The target is the bacterial citrate lyase acyl carrier protein.

Target sequence: MEILKPAKAGTLESSDIYITIYPNESEGINIKLESIVMKQFGSQIKRVITKTLEEMGVENADVIAVDKGALDCTIQARVEAAAIRSSK

Starting antibody Fv, with heavy (H:) and light (L:) chains each numbered sequentially: VH: EVQLVESGGGLVQPGGSLRLSCVASGFTLSDFDMNWVRQAPGKGLEWLSYIFDDGSSTYYADSVKGRFTISRDNAKNSMYLQMNSLRAEDTAVYYCVRLLHTEYKIYLAFYLDSWGQGTLVTVSS VL: DIVMTQSPLSLPVTPGEPASISCRSSQSLEIEEANELDWYLQKPGQSPQLLIYLADTRFSGVPDRFSGSGSGTDFTLKISRVEAEDVGVYYCMQNLQLPTFGQGTRLEIK

Every structure and effect on binding described here comes from computation, not experiment.

Trial 1 combines two CDR-H3 replacements, H:Ile106Tyr and H:Leu108Trp. H:Ile106 rests against target Thr11 and Glu13 and shares a backbone hydrogen bond with Leu12, while H:Leu108 contacts target Leu12 and Tyr18. The predicted affinity is severely compromised. No reliable binding geometry emerges, perhaps because the rings are too bulky here.

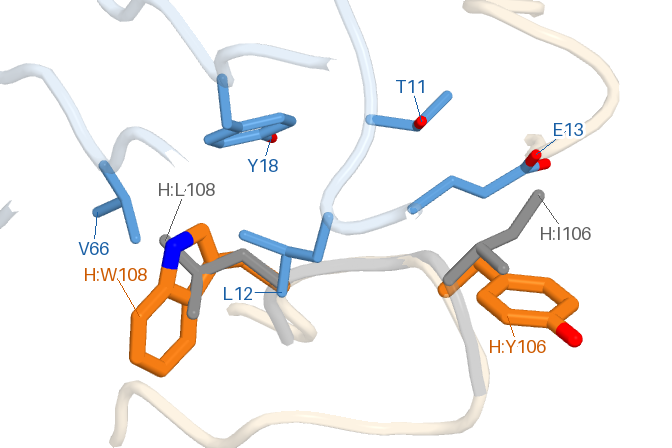
H:Ile106Tyr and H:Leu108Trp near target Thr11, Leu12, Glu13 and Tyr18, with old side chains gray, new ones orange and target residues blue. The close-ups each come from a single predicted structure, whose polar contacts are dashed; only those that persist from model to model count as bonds in the text.

Trial 2 makes L:Gln97Gly in CDR-L3, where the glutamine lies against target Lys5. For this replacement, predicted binding is far lower. The complex cannot be modelled with confidence; glycine removes the contacting side chain and may also loosen the loop.

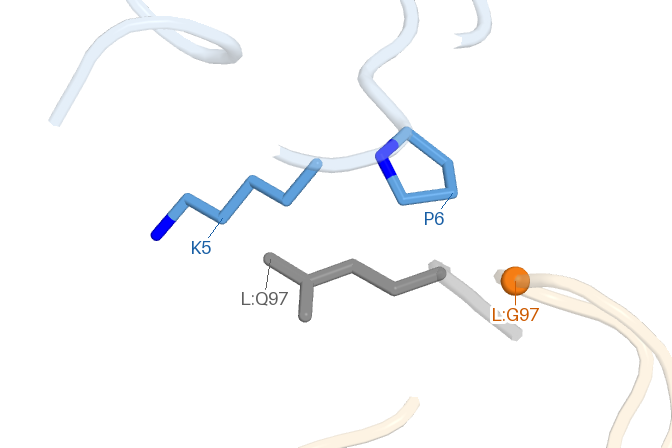
L:Gln97Gly beside target Lys5 and Pro6.

Trial 3 pairs H:Glu103Tyr with L:Ile31Phe. The CDR-H3 glutamate contacts target Leu12 and forms a salt bridge with Lys68, and the CDR-L1 isoleucine leans on target Lys8. The computed binding outlook is strongly negative. The antibody's placement becomes uncertain, and either lost charge or added bulk could be responsible.

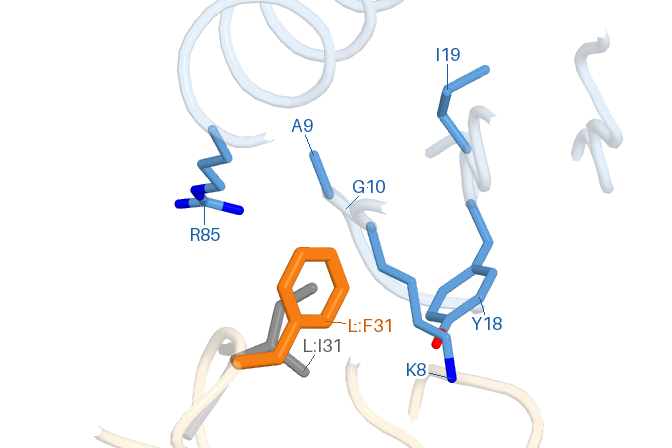
L:Ile31Phe, overlaid on the parent's pose, near target Lys8, Tyr18 and Arg85.

Trial 4 tests H:Ile106Thr with L:Leu96Tyr. The isoleucine sits against target Thr11 and Glu13, whereas the CDR-L3 leucine only grazes target Pro6 and Lys8. The modelled verdict is much worse binding, with no dependable pose. Threonine may offer too little nonpolar surface, or tyrosine may crowd the light-chain loop.

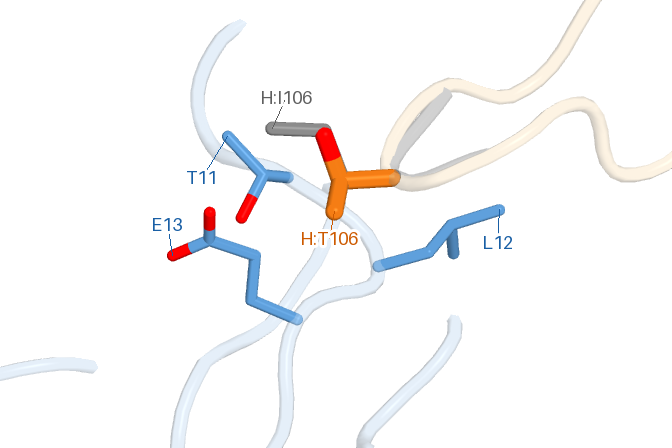
H:Ile106Thr beside target Thr11, Leu12 and Glu13.

Trial 5 changes the same positions, with their contacts to target Thr11–Glu13 and to Pro6 and Lys8, through H:Ile106Leu and L:Leu96Gly. Predicted affinity is again badly compromised, and the pose is unresolved. Isoleucine's exact shape may matter, but a more flexible CDR-L3 is equally plausible.

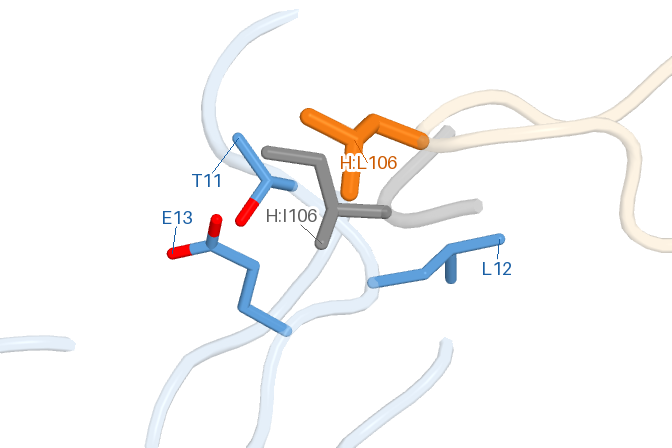
H:Ile106Leu beside target Thr11, Leu12 and Glu13.

Trial 6 makes L:Leu98Thr, replacing a CDR-L3 leucine that rests on target Pro6. For this variant, expected binding is much lower. No trustworthy complex results, suggesting that a short, polar side chain covers the proline ring poorly.

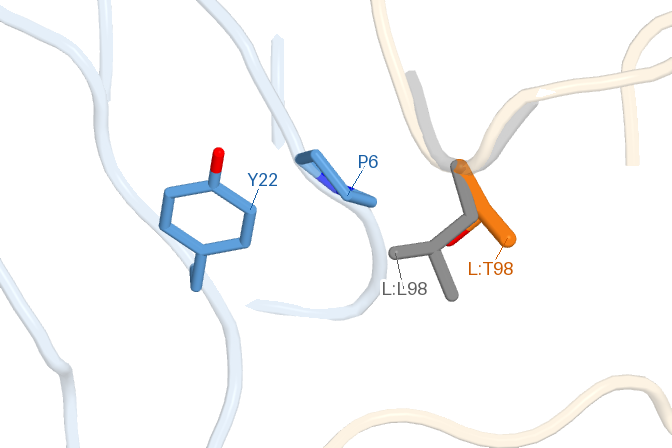
L:Leu98Thr, overlaid on the parent's pose, near target Pro6 and Tyr22.

Trial 7 joins H:Asp53Gly to L:Leu98Ile. The CDR-H2 aspartate forms a salt bridge with target Lys32, and the leucine covers target Pro6. The predicted outlook is sharply negative, with no settled pose. Isoleucine, like threonine, branches close to the backbone and may fit poorly, although removing the aspartate could also explain the result.

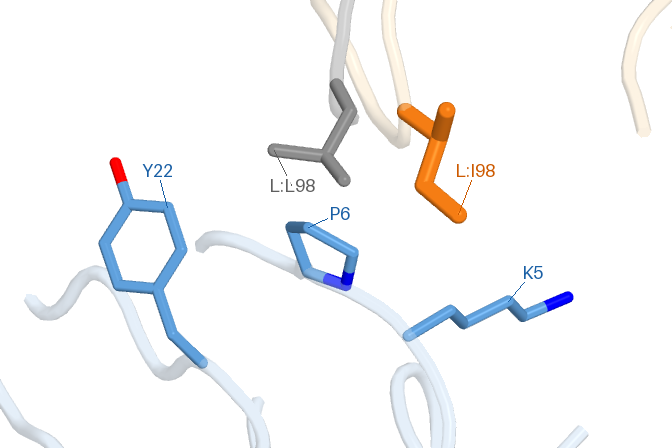
L:Leu98Ile near target Lys5, Pro6 and Tyr22.

Trial 8 introduces H:Asp33Val in CDR-H1 and H:Thr58Ser in CDR-H2, where neither original residue has a persistent target contact. The computed verdict is improved binding, and this becomes the parent sequence. H:Val33 brushes target Ile64, while the H:Ser58 backbone hydrogen-bonds to target Glu25 and Glu27. Nearby, H:Tyr50 bonds to the target Pro23 backbone, but H:Phe52 and H:Tyr59 leave target Tyr22, and H:Asp54 loses its salt bridge to target Lys32. CDR-H2 appears to settle differently, though neither replacement can be credited alone.

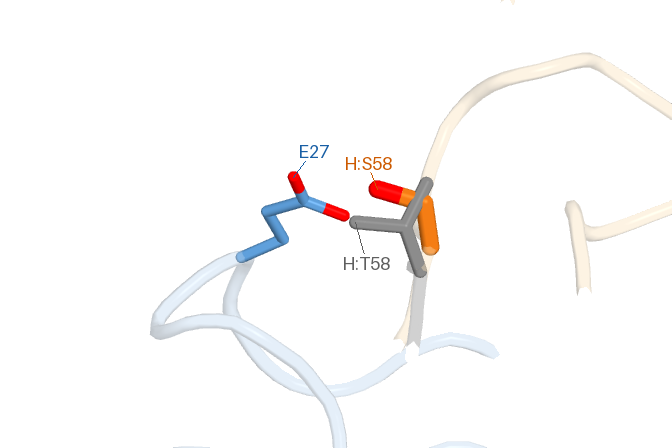
H:Thr58Ser near target Glu27, with the earlier binder overlaid on the variant's pose.

Trial 9 combines H:His101Asn with L:Leu98Phe. The CDR-H3 histidine hydrogen-bonds to target Glu34, and the leucine contacts target Pro6. Predicted affinity is improved, and both replacements are carried forward. H:Asn101 has no lasting target contact, while L:Phe98 stays on the proline. The pose shifts, restoring the Tyr22 contacts and Lys32 salt bridge lost in trial 8 but giving up the H:Tyr50 bond. Aromatic rings often stack well on proline, which may contribute.

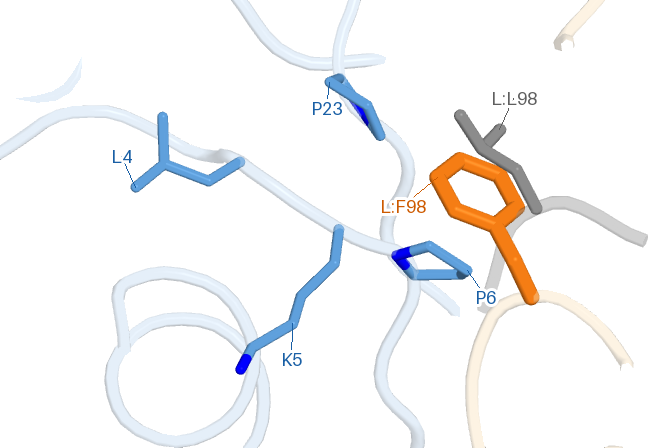
L:Leu98Phe near target Lys5, Pro6 and Pro23.

Trial 10 tests H:Phe52Val with H:Ile106His. The CDR-H2 phenylalanine lies against target Tyr22 and Ile64, and the isoleucine against target Thr11 and Glu13. For this pair, modelled binding is far lower. Valine makes no stable target contact, and histidine keeps Glu13 and the Leu12 backbone bond but loses Thr11. Reduced packing at both sites is the likely cost.

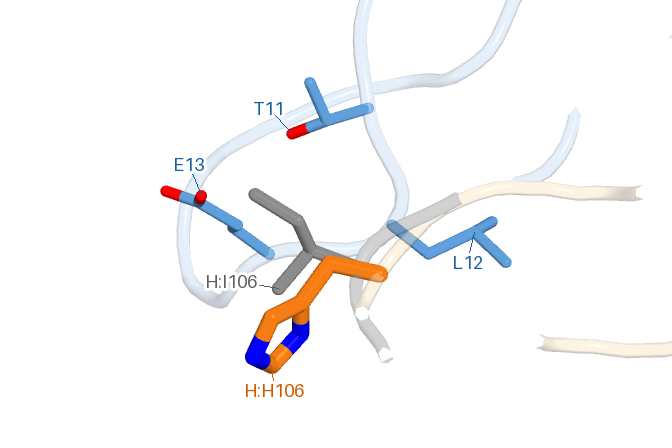
H:Ile106His beside target Thr11, Leu12 and Glu13.

Trial 11 makes L:Glu32Asp in CDR-L1. The glutamate contacts target Gly10 and Thr11 and forms salt bridges with the helical Arg78 and Arg85. The predicted outlook is negative. Aspartate stays against Gly10 and Thr11 and bonds to the Gly10 backbone, but both salt bridges disappear. The charge is unchanged, so the shorter reach is probably responsible.

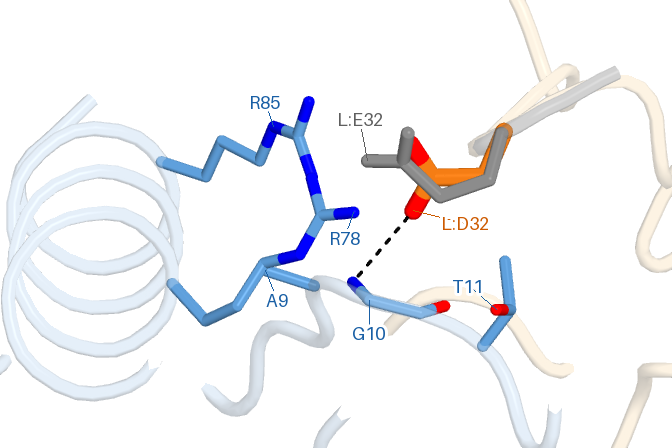
L:Glu32Asp near target Gly10, Thr11, Arg78 and Arg85.

Trial 12 makes H:Glu103Lys, reversing the charge of a residue that contacts target Leu12 and pairs with Lys68. The computed verdict is worsened binding. Lysine keeps the Leu12 contact but loses the salt bridge, which points to the value of a negative charge here.

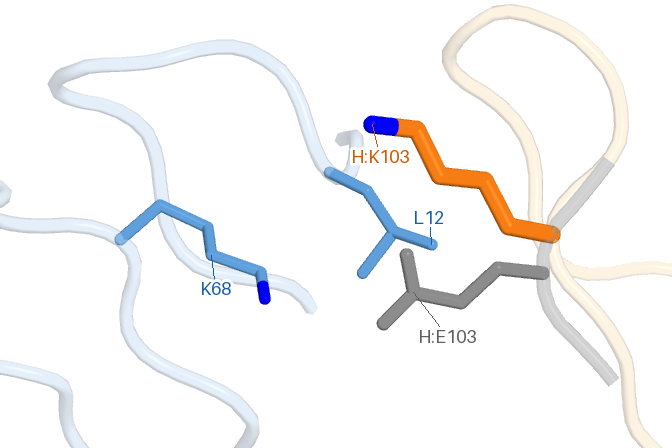
H:Glu103Lys near target Leu12 and Lys68.

Trial 13 makes H:Tyr111Ile at a CDR-H3 position with no regular target contact. Predicted affinity is compromised. Isoleucine also stays clear of the target, yet contacts change elsewhere: H:Tyr59 leaves target Pro23 and H:Phe110 leaves target Lys8, while H:Tyr50 and L:Phe98 gain contacts with target Tyr22. The tyrosine may help support the binding loops.

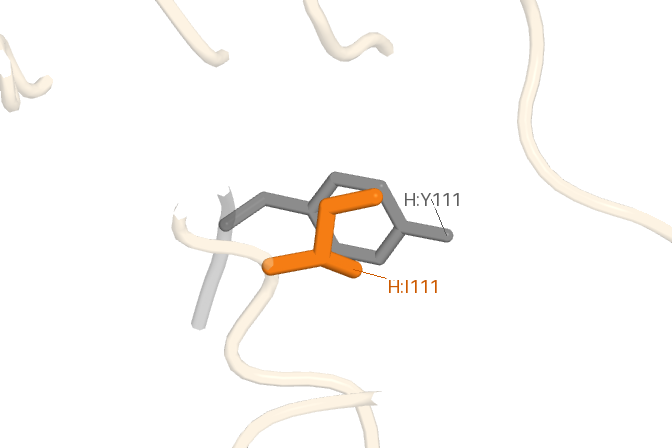
H:Tyr111Ile, with no target residue close enough to be drawn.

Trial 14 makes H:Phe110Gln in CDR-H3, where the ring rests against target Lys8 and Tyr18. For this replacement, predicted binding is higher, and it enters the parent sequence. Glutamine gives up that packing and hydrogen-bonds to Lys8. A polar amide probably suits the lysine's charged tip better than a hydrophobic ring does.

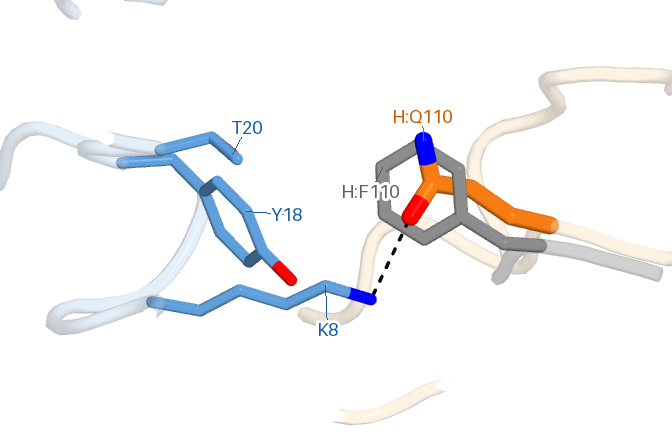
H:Phe110Gln near target Lys8, Tyr18 and Thr20.

Trial 15 pairs H:Glu103Leu with H:Tyr107Asp in CDR-H3. The glutamate engages target Leu12 and Lys68, while the tyrosine only skims Leu12. The modelled outlook is strongly negative, and no credible pose is found. Leucine cannot form the salt bridge, and aspartate beside a nonpolar target residue may add to the penalty.

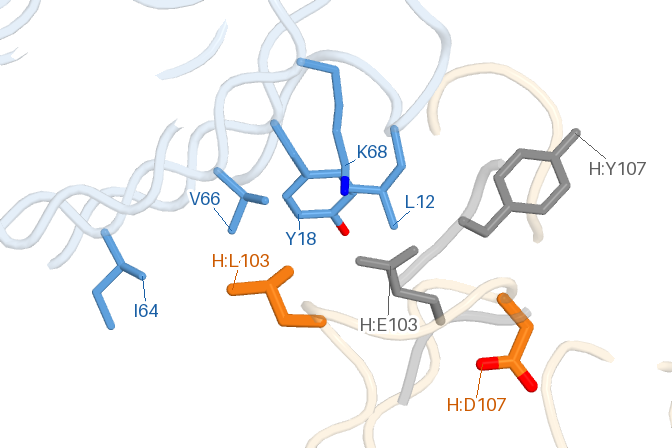
H:Glu103Leu and H:Tyr107Asp, overlaid on the parent's pose, near target Leu12, Tyr18 and Lys68.

Trial 16 combines H:Tyr107His with L:Pro99Arg. The tyrosine lightly touches target Leu12, and the CDR-L3 proline has no consistent target contact. The predicted verdict is much worse binding. Neither position changes its contacts, and L:Ile31 gains one with target Arg85, so contacts do not explain the drop. The proline may help hold its loop in shape.

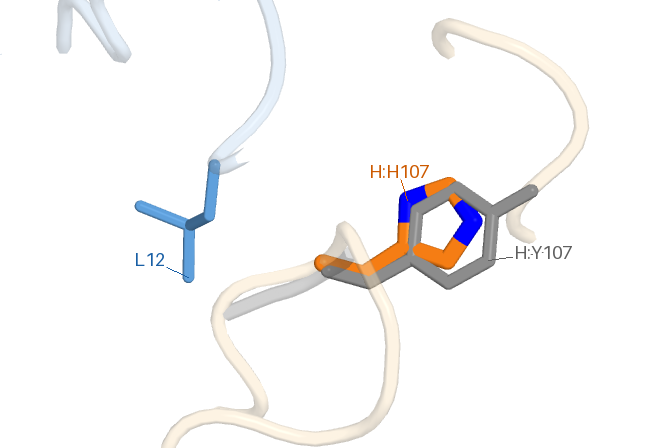
H:Tyr107His beside target Leu12.

Trial 17 tests H:Tyr59Leu with H:Ile106Asn. The CDR-H2 tyrosine lies on target Tyr22 and Pro23 and hydrogen-bonds to Asp62, while the isoleucine contacts target Thr11 and Glu13. Computed affinity is compromised. Leucine retains only Pro23, and asparagine keeps Glu13 and the Leu12 backbone bond but loses Thr11. Losses at either site could account for the decline.

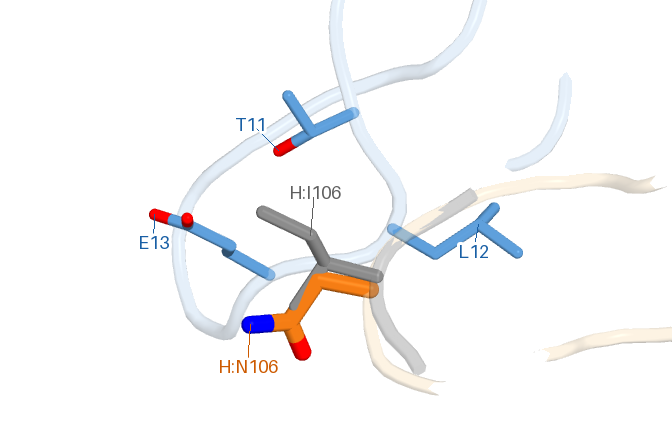
H:Ile106Asn beside target Thr11, Leu12 and Glu13.

Trial 18 joins H:Phe52Leu to H:Tyr107Arg. The phenylalanine contacts target Tyr22 and Ile64, and the tyrosine is at the fringe of target Leu12. For this pair, predicted binding is about steady, and the parent sequence is retained. Leucine keeps only Ile64, while arginine lies against target Tyr18 and hydrogen-bonds to it and to the Gly10 backbone. A gain at one site may offset a loss at the other.

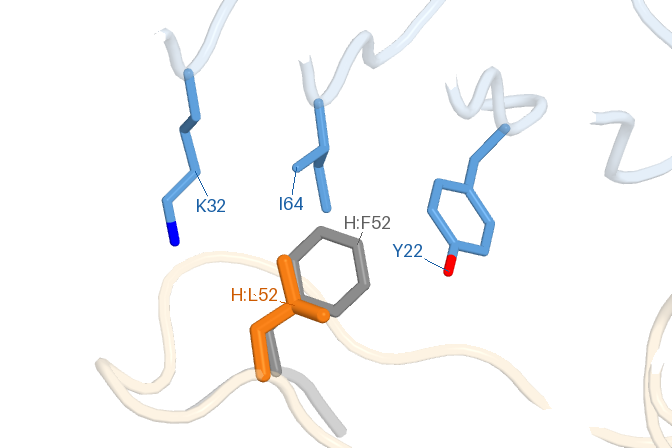
H:Phe52Leu near target Tyr22, Lys32 and Ile64.

The best design is the trial 14 variant, carrying H:Asp33Val, H:Thr58Ser, H:His101Asn, H:Phe110Gln and L:Leu98Phe. Its interface is modelled with confidence, and it is predicted to bind far better than the starting antibody.

Final sequence: VH: EVQLVESGGGLVQPGGSLRLSCVASGFTLSDFVMNWVRQAPGKGLEWLSYIFDDGSSSYYADSVKGRFTISRDNAKNSMYLQMNSLRAEDTAVYYCVRLLNTEYKIYLAQYLDSWGQGTLVTVSS VL: DIVMTQSPLSLPVTPGEPASISCRSSQSLEIEEANELDWYLQKPGQSPQLLIYLADTRFSGVPDRFSGSGSGTDFTLKISRVEAEDVGVYYCMQNLQFPTFGQGTRLEIK

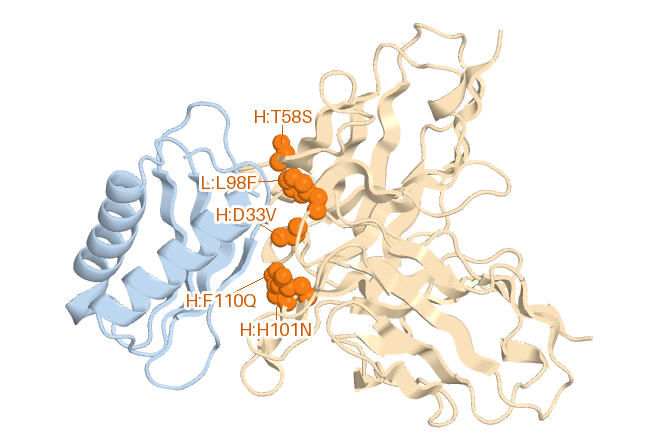
The final complex, with the target pale blue, the binder pale orange and side chains that differ from the start as orange spheres.

Against this target, the predictions favor acidic or polar partners for its basic residues. L:Glu32 needs its full length to reach target Arg78 and Arg85, and H:Glu103 needs its negative charge for target Lys68. H:Gln110 and L:Glu36 meet target Lys8, H:Asp54 pairs with target Lys32, and L:Gln97 lies along target Lys5.

The predictions also favor well-fitted aromatic and aliphatic side chains: L:Phe98 on target Pro6 and Pro23, H:Phe52 and H:Tyr59 around target Tyr22, H:Leu108 on target Tyr18, and H:Ile106 along target Thr11–Glu13. Every variant replacing H:Ile106 is predicted to bind worse, although each includes a second replacement.

Changes to avoid, on this computed evidence, are shortening L:Glu32, removing the charge of H:Glu103, and placing glycine at L:97 or threonine at L:98. H:Tyr111 and possibly L:Pro99 are also worth keeping, since residues that do not touch the target may still shape the loops that do.